Q: The target is a YjcQ family protein from Priestia megaterium, or possibly one domain of it: MTELNTKDKVLLEIYKEYQKDVPDMKNNINAKNIDVDLDEYKSAMEKHDNEGNIRNVTFTRGGQGNKILLVHTDNLMITERGIDYVKENLL

The starting binder is a nanobody: QVQLQESGGGSVQPGGSLTLSCAASGYTVSKNNMGWFRQAPGKENEGVAAIAAVNGLTTYADSVKGRFTISRDNAKDTVYLRMNSLKPEDTAIYYCASIFVRPGSIKVFYYWGQGTQVTVSS

The predicted pose of the binder on its target:
């Protein structure tokens, strides 16, 4: 079985959380729980947001280069586009 | 209401160290993300370091990585910024902030402290 890259792993974990009876994106979607590198997690979340696979994610940025300090998942949703991608490619 | 009080600022020579403290009242520091921000003259406010509420994970702007350390003491409701190897470029007003998103909102909210001046000059 081919190991998922971080970007796909992150979206798959968001999909799994979405499928729960009582999703808790704020507490469950983070680099530690997904078991991925923090900088790669931040990049993956930004890319999924830009590509329309997720919505309602926000960021706190800092320093020169506009680096992401925090990813706010309080109201995070996976979109129909994101769900379709997961169902077609990651299940 | 939430109040954040910074302390520990001052003047120091290049290469020196300072530790900033941010005492919270009316607030449990572990409930929200906490961060340190700075504003140098003529520059925009920039985030320097943050500590996540959920898992305590710390993150840093590239310009301070390896030199600054954010930490929290939940028993004292206090967040710290230990600053080592200070450079003139670190001269700024440093602000502590509590960082959160309200239910049903995508907007990031900040409760700011008053700020503490750090000056690094030869």
């Amino acid at each position: 079985m081919t190991e998922l890259n971080t970007k796909d792993k992150v979206l798959l974990e968001i999909y799994k959380e979405y499928q729960k009876d009582v999703p808790d994106m704020k507490n469950n979607i983070n680099a530690k729980n997904i078991d991925v590198d923090l900088d790669e997690y931040k990049s993956a979340m930004e890319k999924h947001d830009n590509e329309g696979n997720i919505r309602n994610v926000t960021f706190t940025r800092g320093g020169q280069g506009n680096k992401i300090l925090l990813v706010h998942t309080d109201n995070l949703m996976i979109t129909e586009r994101g769900i379709d991608y997961v169902k077609e490619n990651l299940l | 209401q939430v109040q954040l009080q910074e302390s520990g600022g001052g003047s120091v020579q290049p290469g020196g160290s300072l530790t900033l403290s941010c005492a919270a009242s009316g607030y449990t520091v572990s409930k929200n993300n906490m961060g340190w921000f700075r504003q140098a003259p003529g520059k925009e406010n920039e985030g320097v370091a943050a500590i996540a509420a959920v898992n305590g994970l710390t993150t840093y702007a590239d310009s301070v990585k390896g030199r600054f350390t954010i930490s929290r003491d939940n028993a004292k409701d206090t967040v710290y910024l230990r600053m080592n190897s200070l450079k003139p470029e670190d001269t700024a007003i440093y602000y502590c902030a509590s960082i959160f998103v309200r239910p049903g909102s995508i907007k990031v909210f900040y409760y700011w402290g008053q700020g503490t001046q750090v000056t690094v000059s030869s």

With residues numbered sequentially along each chain, how does it sit?

A: The structures and outcomes here are computed rather than measured, so real binding may differ. The binder lies across the target's strands, with its N33, A50 and I99 around target L70. CDR3 covers target H72 and D74 and makes backbone hydrogen bonds to N75, while CDR2 reaches the helical residues N27, L38 and K42. In the framework, G47 bonds backbone to backbone with target G63, and D62 forms a salt bridge with target K67.

Q: What does V108I do in the first round?

A: It is predicted to strengthen binding and becomes the baseline. In CDR3, valine rests against target H72 alone, whereas isoleucine also reaches T58 and F59. Its extra carbon probably fills space over the strand, although binder Y110 loses its hydrogen bond to target T60.

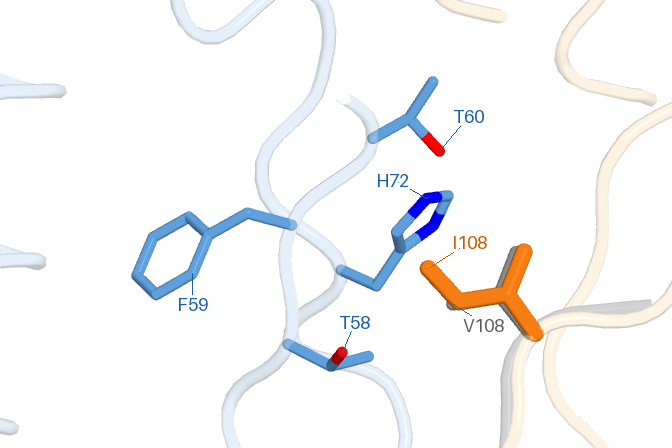
V108I beside target T58, F59, T60 and H72, with the old side chain gray, the new one orange and target residues blue. The close-ups each come from a single predicted structure, whose polar contacts are dashed; the text goes by what most predictions agree on, which may be fewer bonds.

Q: What about T59N/I106T?

A: The pair comes out ahead in the prediction and is carried forward. In CDR2, asparagine keeps threonine's hydrogen bonds to target K42 and the L69 backbone, and lies more closely against K42. In CDR3, T106 retains contact with target N56 and adds T58, polar neighbors that may suit threonine. Binder A50 also meets target L69, and the Y110 bond returns. This round cannot divide the credit between the swaps.

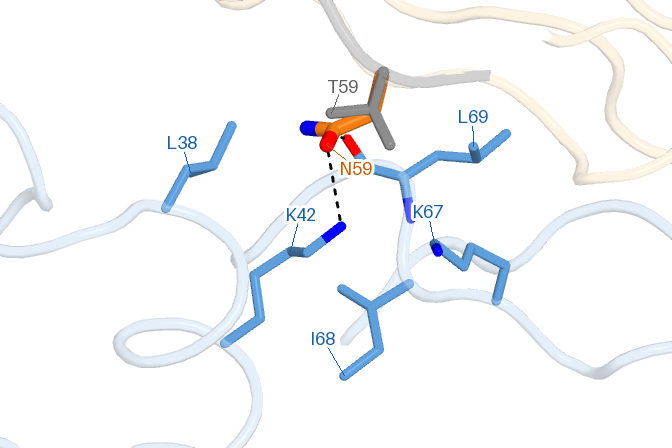
T59N with target L38, K42, K67, I68 and L69.

Q: How does L57M/Y110V fare?

A: It is predicted to weaken binding sharply, so the baseline stands. Leucine in CDR2 only grazes target L38, while methionine settles against both A31 and L38. In CDR3, however, valine loses tyrosine's hydrogen bond to target T60 and finds no lasting contact. That loss is the likelier cause, though the swaps are not separated.

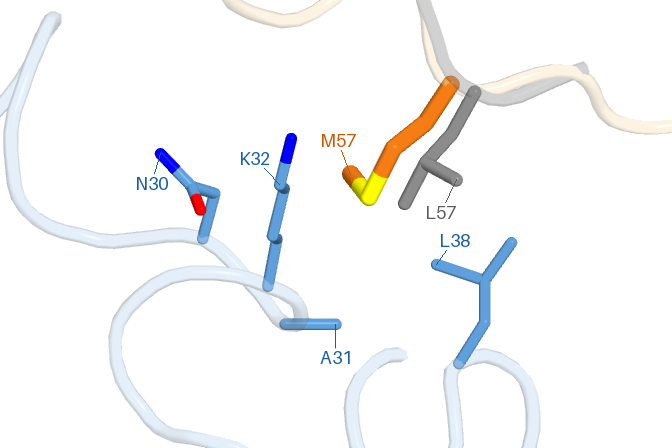
L57M with target N30, A31, K32 and L38.

Q: And V101T?

A: It comes out behind in the prediction and is dropped. This CDR3 position still touches target H72 and D74, and the new hydroxyl bonds to D74, while the Y110 bond disappears. Since the two side chains have similar shapes, the site seems to prefer a nonpolar one. The new bond may not repay the cost of taking a hydroxyl out of water.

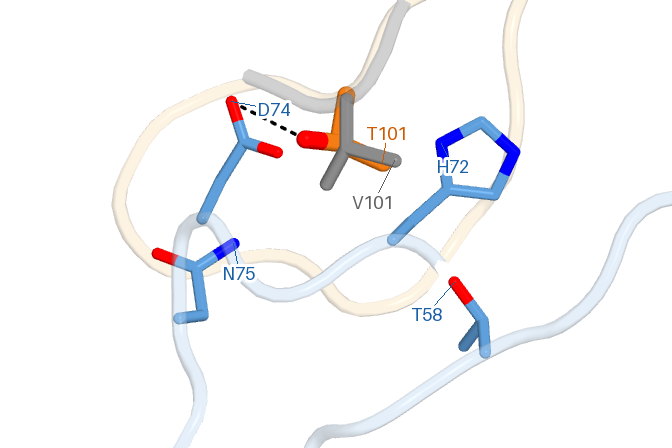
V101T with target T58, H72, D74 and N75.

Q: What happens with Y110S?

A: The prediction puts it far behind the baseline. Serine does not hold tyrosine's bond to target T60. Binder I108 trades target H72 for T60, and binder T106 gains a backbone bond to target T58. Because the first round improves despite losing the Y110 bond, the ring itself may matter more, perhaps by supporting CDR3.

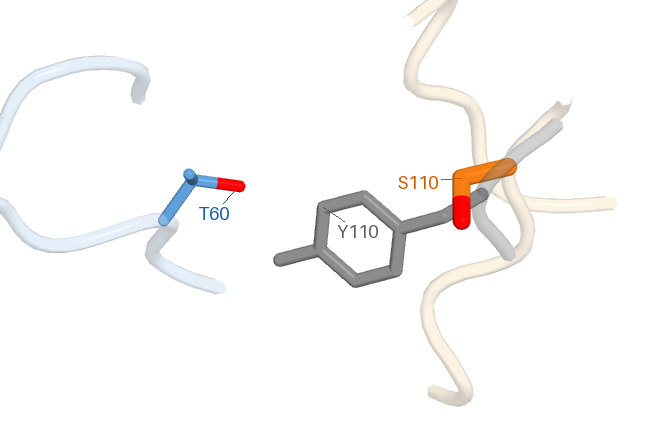
Y110S with target T60.

Q: Where does I99K/R102Y land?

A: These CDR3 swaps are predicted to weaken binding greatly and are discarded. In the baseline, I99 lies against target L70 and R102 makes a backbone bond to target N75. The variant cannot be placed reliably, so its contacts are unknown. A charge beside leucine is a plausible problem, but either swap could be responsible.

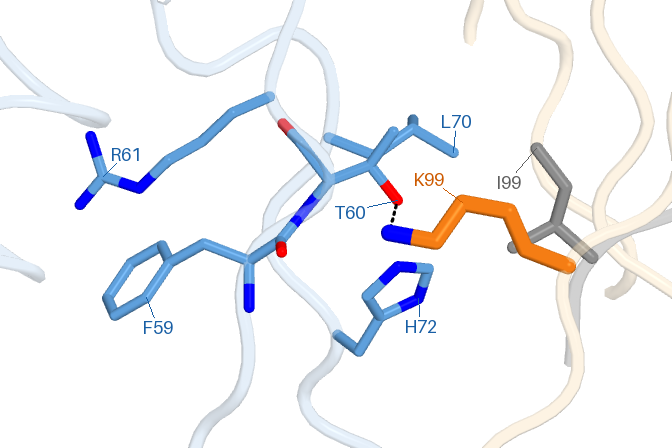
I99K with target F59, T60, R61, L70 and H72.

Q: What does N59W do?

A: It comes out far behind in the prediction, and its position on the target is uncertain. Asparagine fits against target K42 and L69 and hydrogen-bonds to both. Tryptophan is probably too bulky to reproduce that arrangement, and the baseline keeps N59.

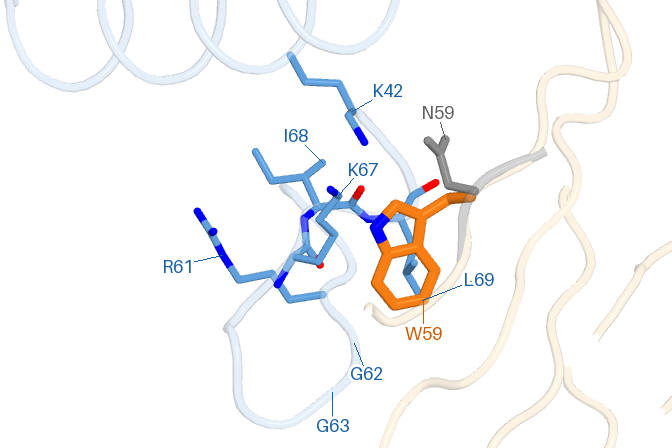
N59W laid onto the earlier design's pose, with target K42, R61, G62, G63, K67, I68 and L69.

Q: How about I99F/T106I?

A: Binding is predicted to weaken severely, leaving the baseline unchanged. I99 normally meets target L70, and T106 meets target N56 and T58, but this variant has no trustworthy placement. Earlier designs tolerate I106, so suspicion falls on the phenylalanine, whose ring may crowd L70.

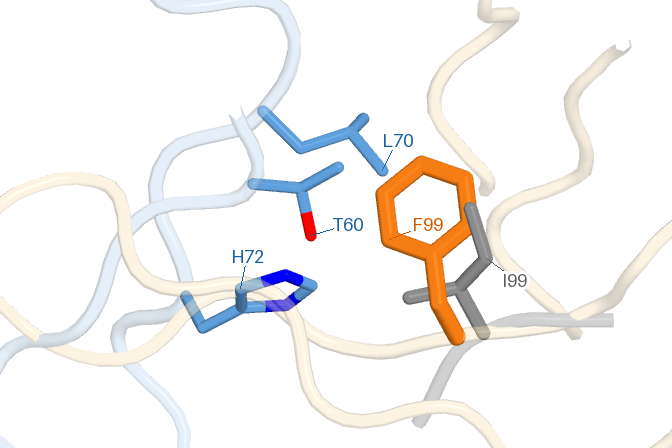
I99F laid onto the earlier design's pose, with target T60, L70 and H72.

Q: What is the effect of I108A?

A: It is predicted to weaken binding and is set aside. Isoleucine covers target T58, F59 and H72, whereas alanine merely brushes T58, T60 and H72. Binder I99 picks up target H72, binder V101 and T106 gain interactions with target T58, and the Y110 bond goes. These adjustments apparently cannot replace the missing hydrophobic bulk.

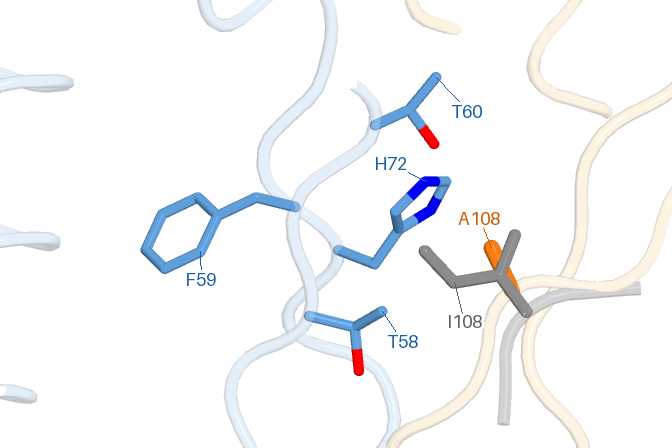
I108A with target T58, F59, T60 and H72.

Q: And N55D?

A: This CDR2 swap comes out ahead in the prediction and joins the baseline. Both side chains lie against target K32, and the Y110 bond is lost, so the contacts do not explain the gain. Attraction between aspartate and lysine may help, although no salt bridge appears.

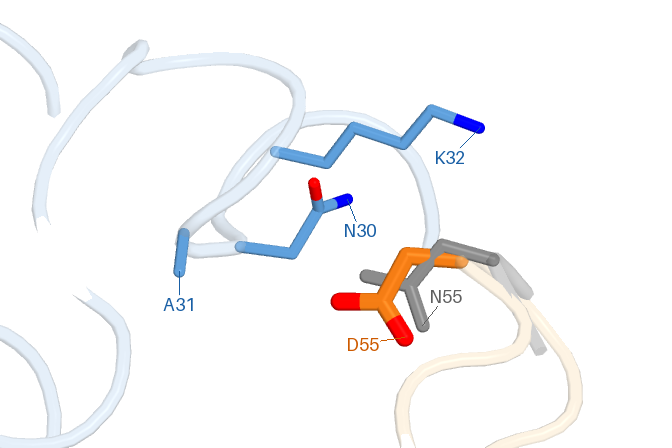
N55D with target N30, A31 and K32.

Q: What does N59T do?

A: Predicted binding is about the same, and N59 stays. Threonine keeps the hydrogen bond to target K42 and contact with K42 and L69, loses the bond to the L69 backbone, and touches K67. Binder I108 also regains target F59. Either small polar residue seems to serve, which hints that I106T supplies the second round's gain.

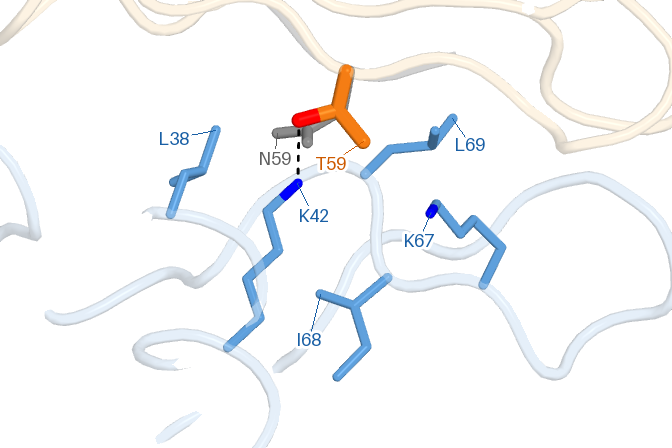
N59T with target L38, K42, K67, I68 and L69.

Q: How does I51K/N59V turn out?

A: It falls far behind in the prediction and is not kept. In CDR2, I51 just skims target L70, and lysine makes no stable contact. V59 touches target L38 and L69 but lacks asparagine's hydrogen bonds, and binder A50 loses target L69. Either the missing bonds or a lysine disturbing CDR2 could account for the drop.

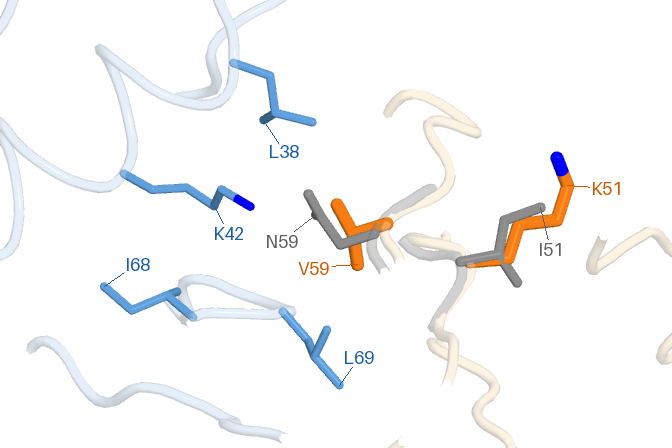
N59V, from the I51K/N59V pair, with target L38, K42, I68 and L69.

Q: What about D55Q/I108N?

A: A large weakening of binding is predicted, so neither swap is retained. Q55 stays against target K32 and bonds to target N33. N108 replaces isoleucine's contacts at target T58 and H72 with hydrogen bonds to T58, T60 and the F59 backbone. The binder's own N33 engages target H72, while binder L57 and T106 lose target L38 and T58, respectively. The added bonds seem a poor substitute for hydrophobic cover, though D55Q may share the blame.

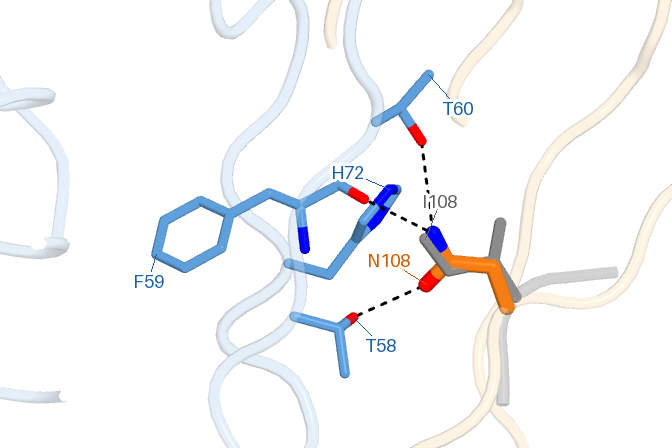
I108N with target T58, F59, T60 and H72.

Q: And D55Y?

A: It comes out about level in the prediction, so D55 remains. Tyrosine keeps contact with target K32, spreads onto target N30 and N33, and hydrogen-bonds to the latter. A negative charge therefore appears optional here, perhaps because broader contact can make up for it.

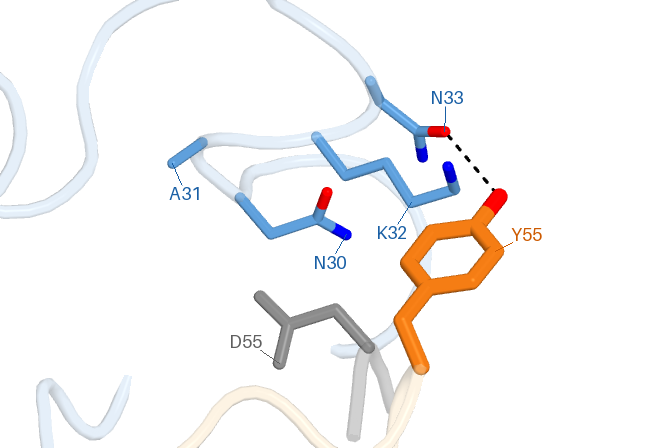
D55Y with target N30, A31, K32 and N33.

Q: What happens with V101S?

A: It is predicted to weaken binding and is dropped. Serine bonds to target D74 but gives up valine's snug fit against H72 and D74. As with threonine, a hydroxyl seems worth less here than a nonpolar surface.

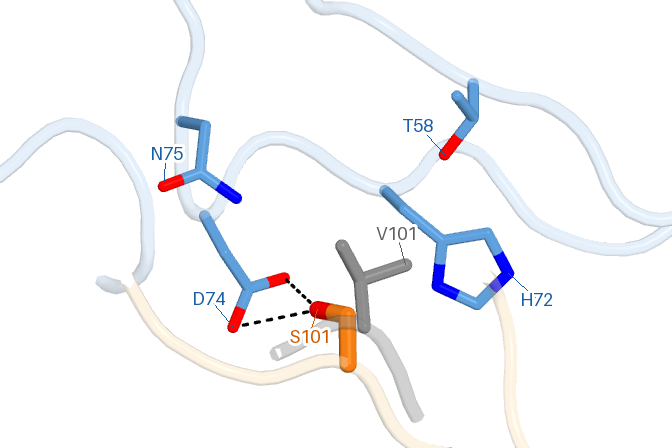
V101S with target T58, H72, D74 and N75.

Q: How does S105N/Y110E fare?

A: The prediction places it far behind the baseline. In CDR3, N105 preserves serine's backbone bond to target N75. Y110 only lightly touches target T60 in this baseline, glutamate makes no persistent contact, and binder F37 loses T60 too. The swaps are not isolated, but the result fits a supporting role for the tyrosine.

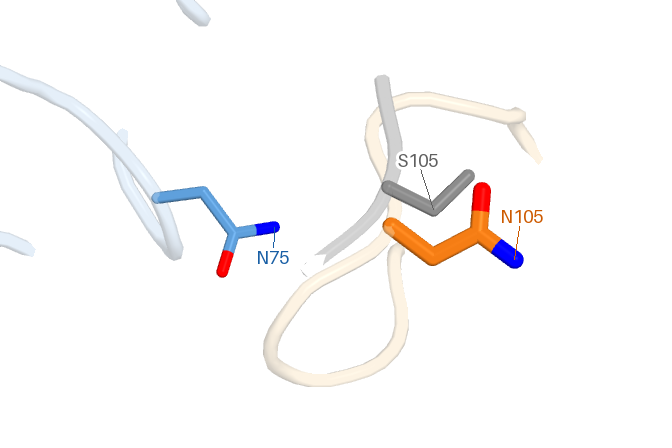
S105N with target N75.

Q: Which design is best overall?

A: The one carrying N55D/T59N/I106T/V108I, which comes out far ahead of the start in the prediction and has a confidently modelled interface: QVQLQESGGGSVQPGGSLTLSCAASGYTVSKNNMGWFRQAPGKENEGVAAIAAVDGLTNYADSVKGRFTISRDNAKDTVYLRMNSLKPEDTAIYYCASIFVRPGSTKIFYYWGQGTQVTVSS

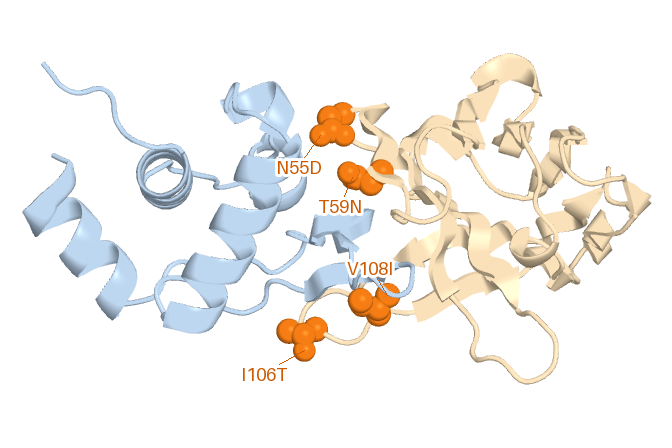
The whole final complex, with the target pale blue, the binder pale orange and side chains that differ from the start as orange spheres.

Q: What does this target want from a binder?

A: The predictions favor aliphatic side chains over its strands: binder I108 against target T58 and H72, V101 against H72 and D74, and probably I99 against L70. They favor a small polar residue at binder position 59, asparagine or threonine, that can bond to target K42. Aspartate or tyrosine at binder 55 suits target K32, and threonine at 106 appears to suit target N56 and T58. The best design also keeps the backbone bonds to target G63 and N75 and the salt bridge to target K67.

They disfavor shrinking 108, adding a hydroxyl at 101, putting tryptophan at 59, and replacing Y110 despite its modest direct contact. Paired swaps also caution against charge or bulk at 99 and a polar residue at 108. On this surface, extra hydrogen bonds do not appear to compensate for lost hydrophobic contact.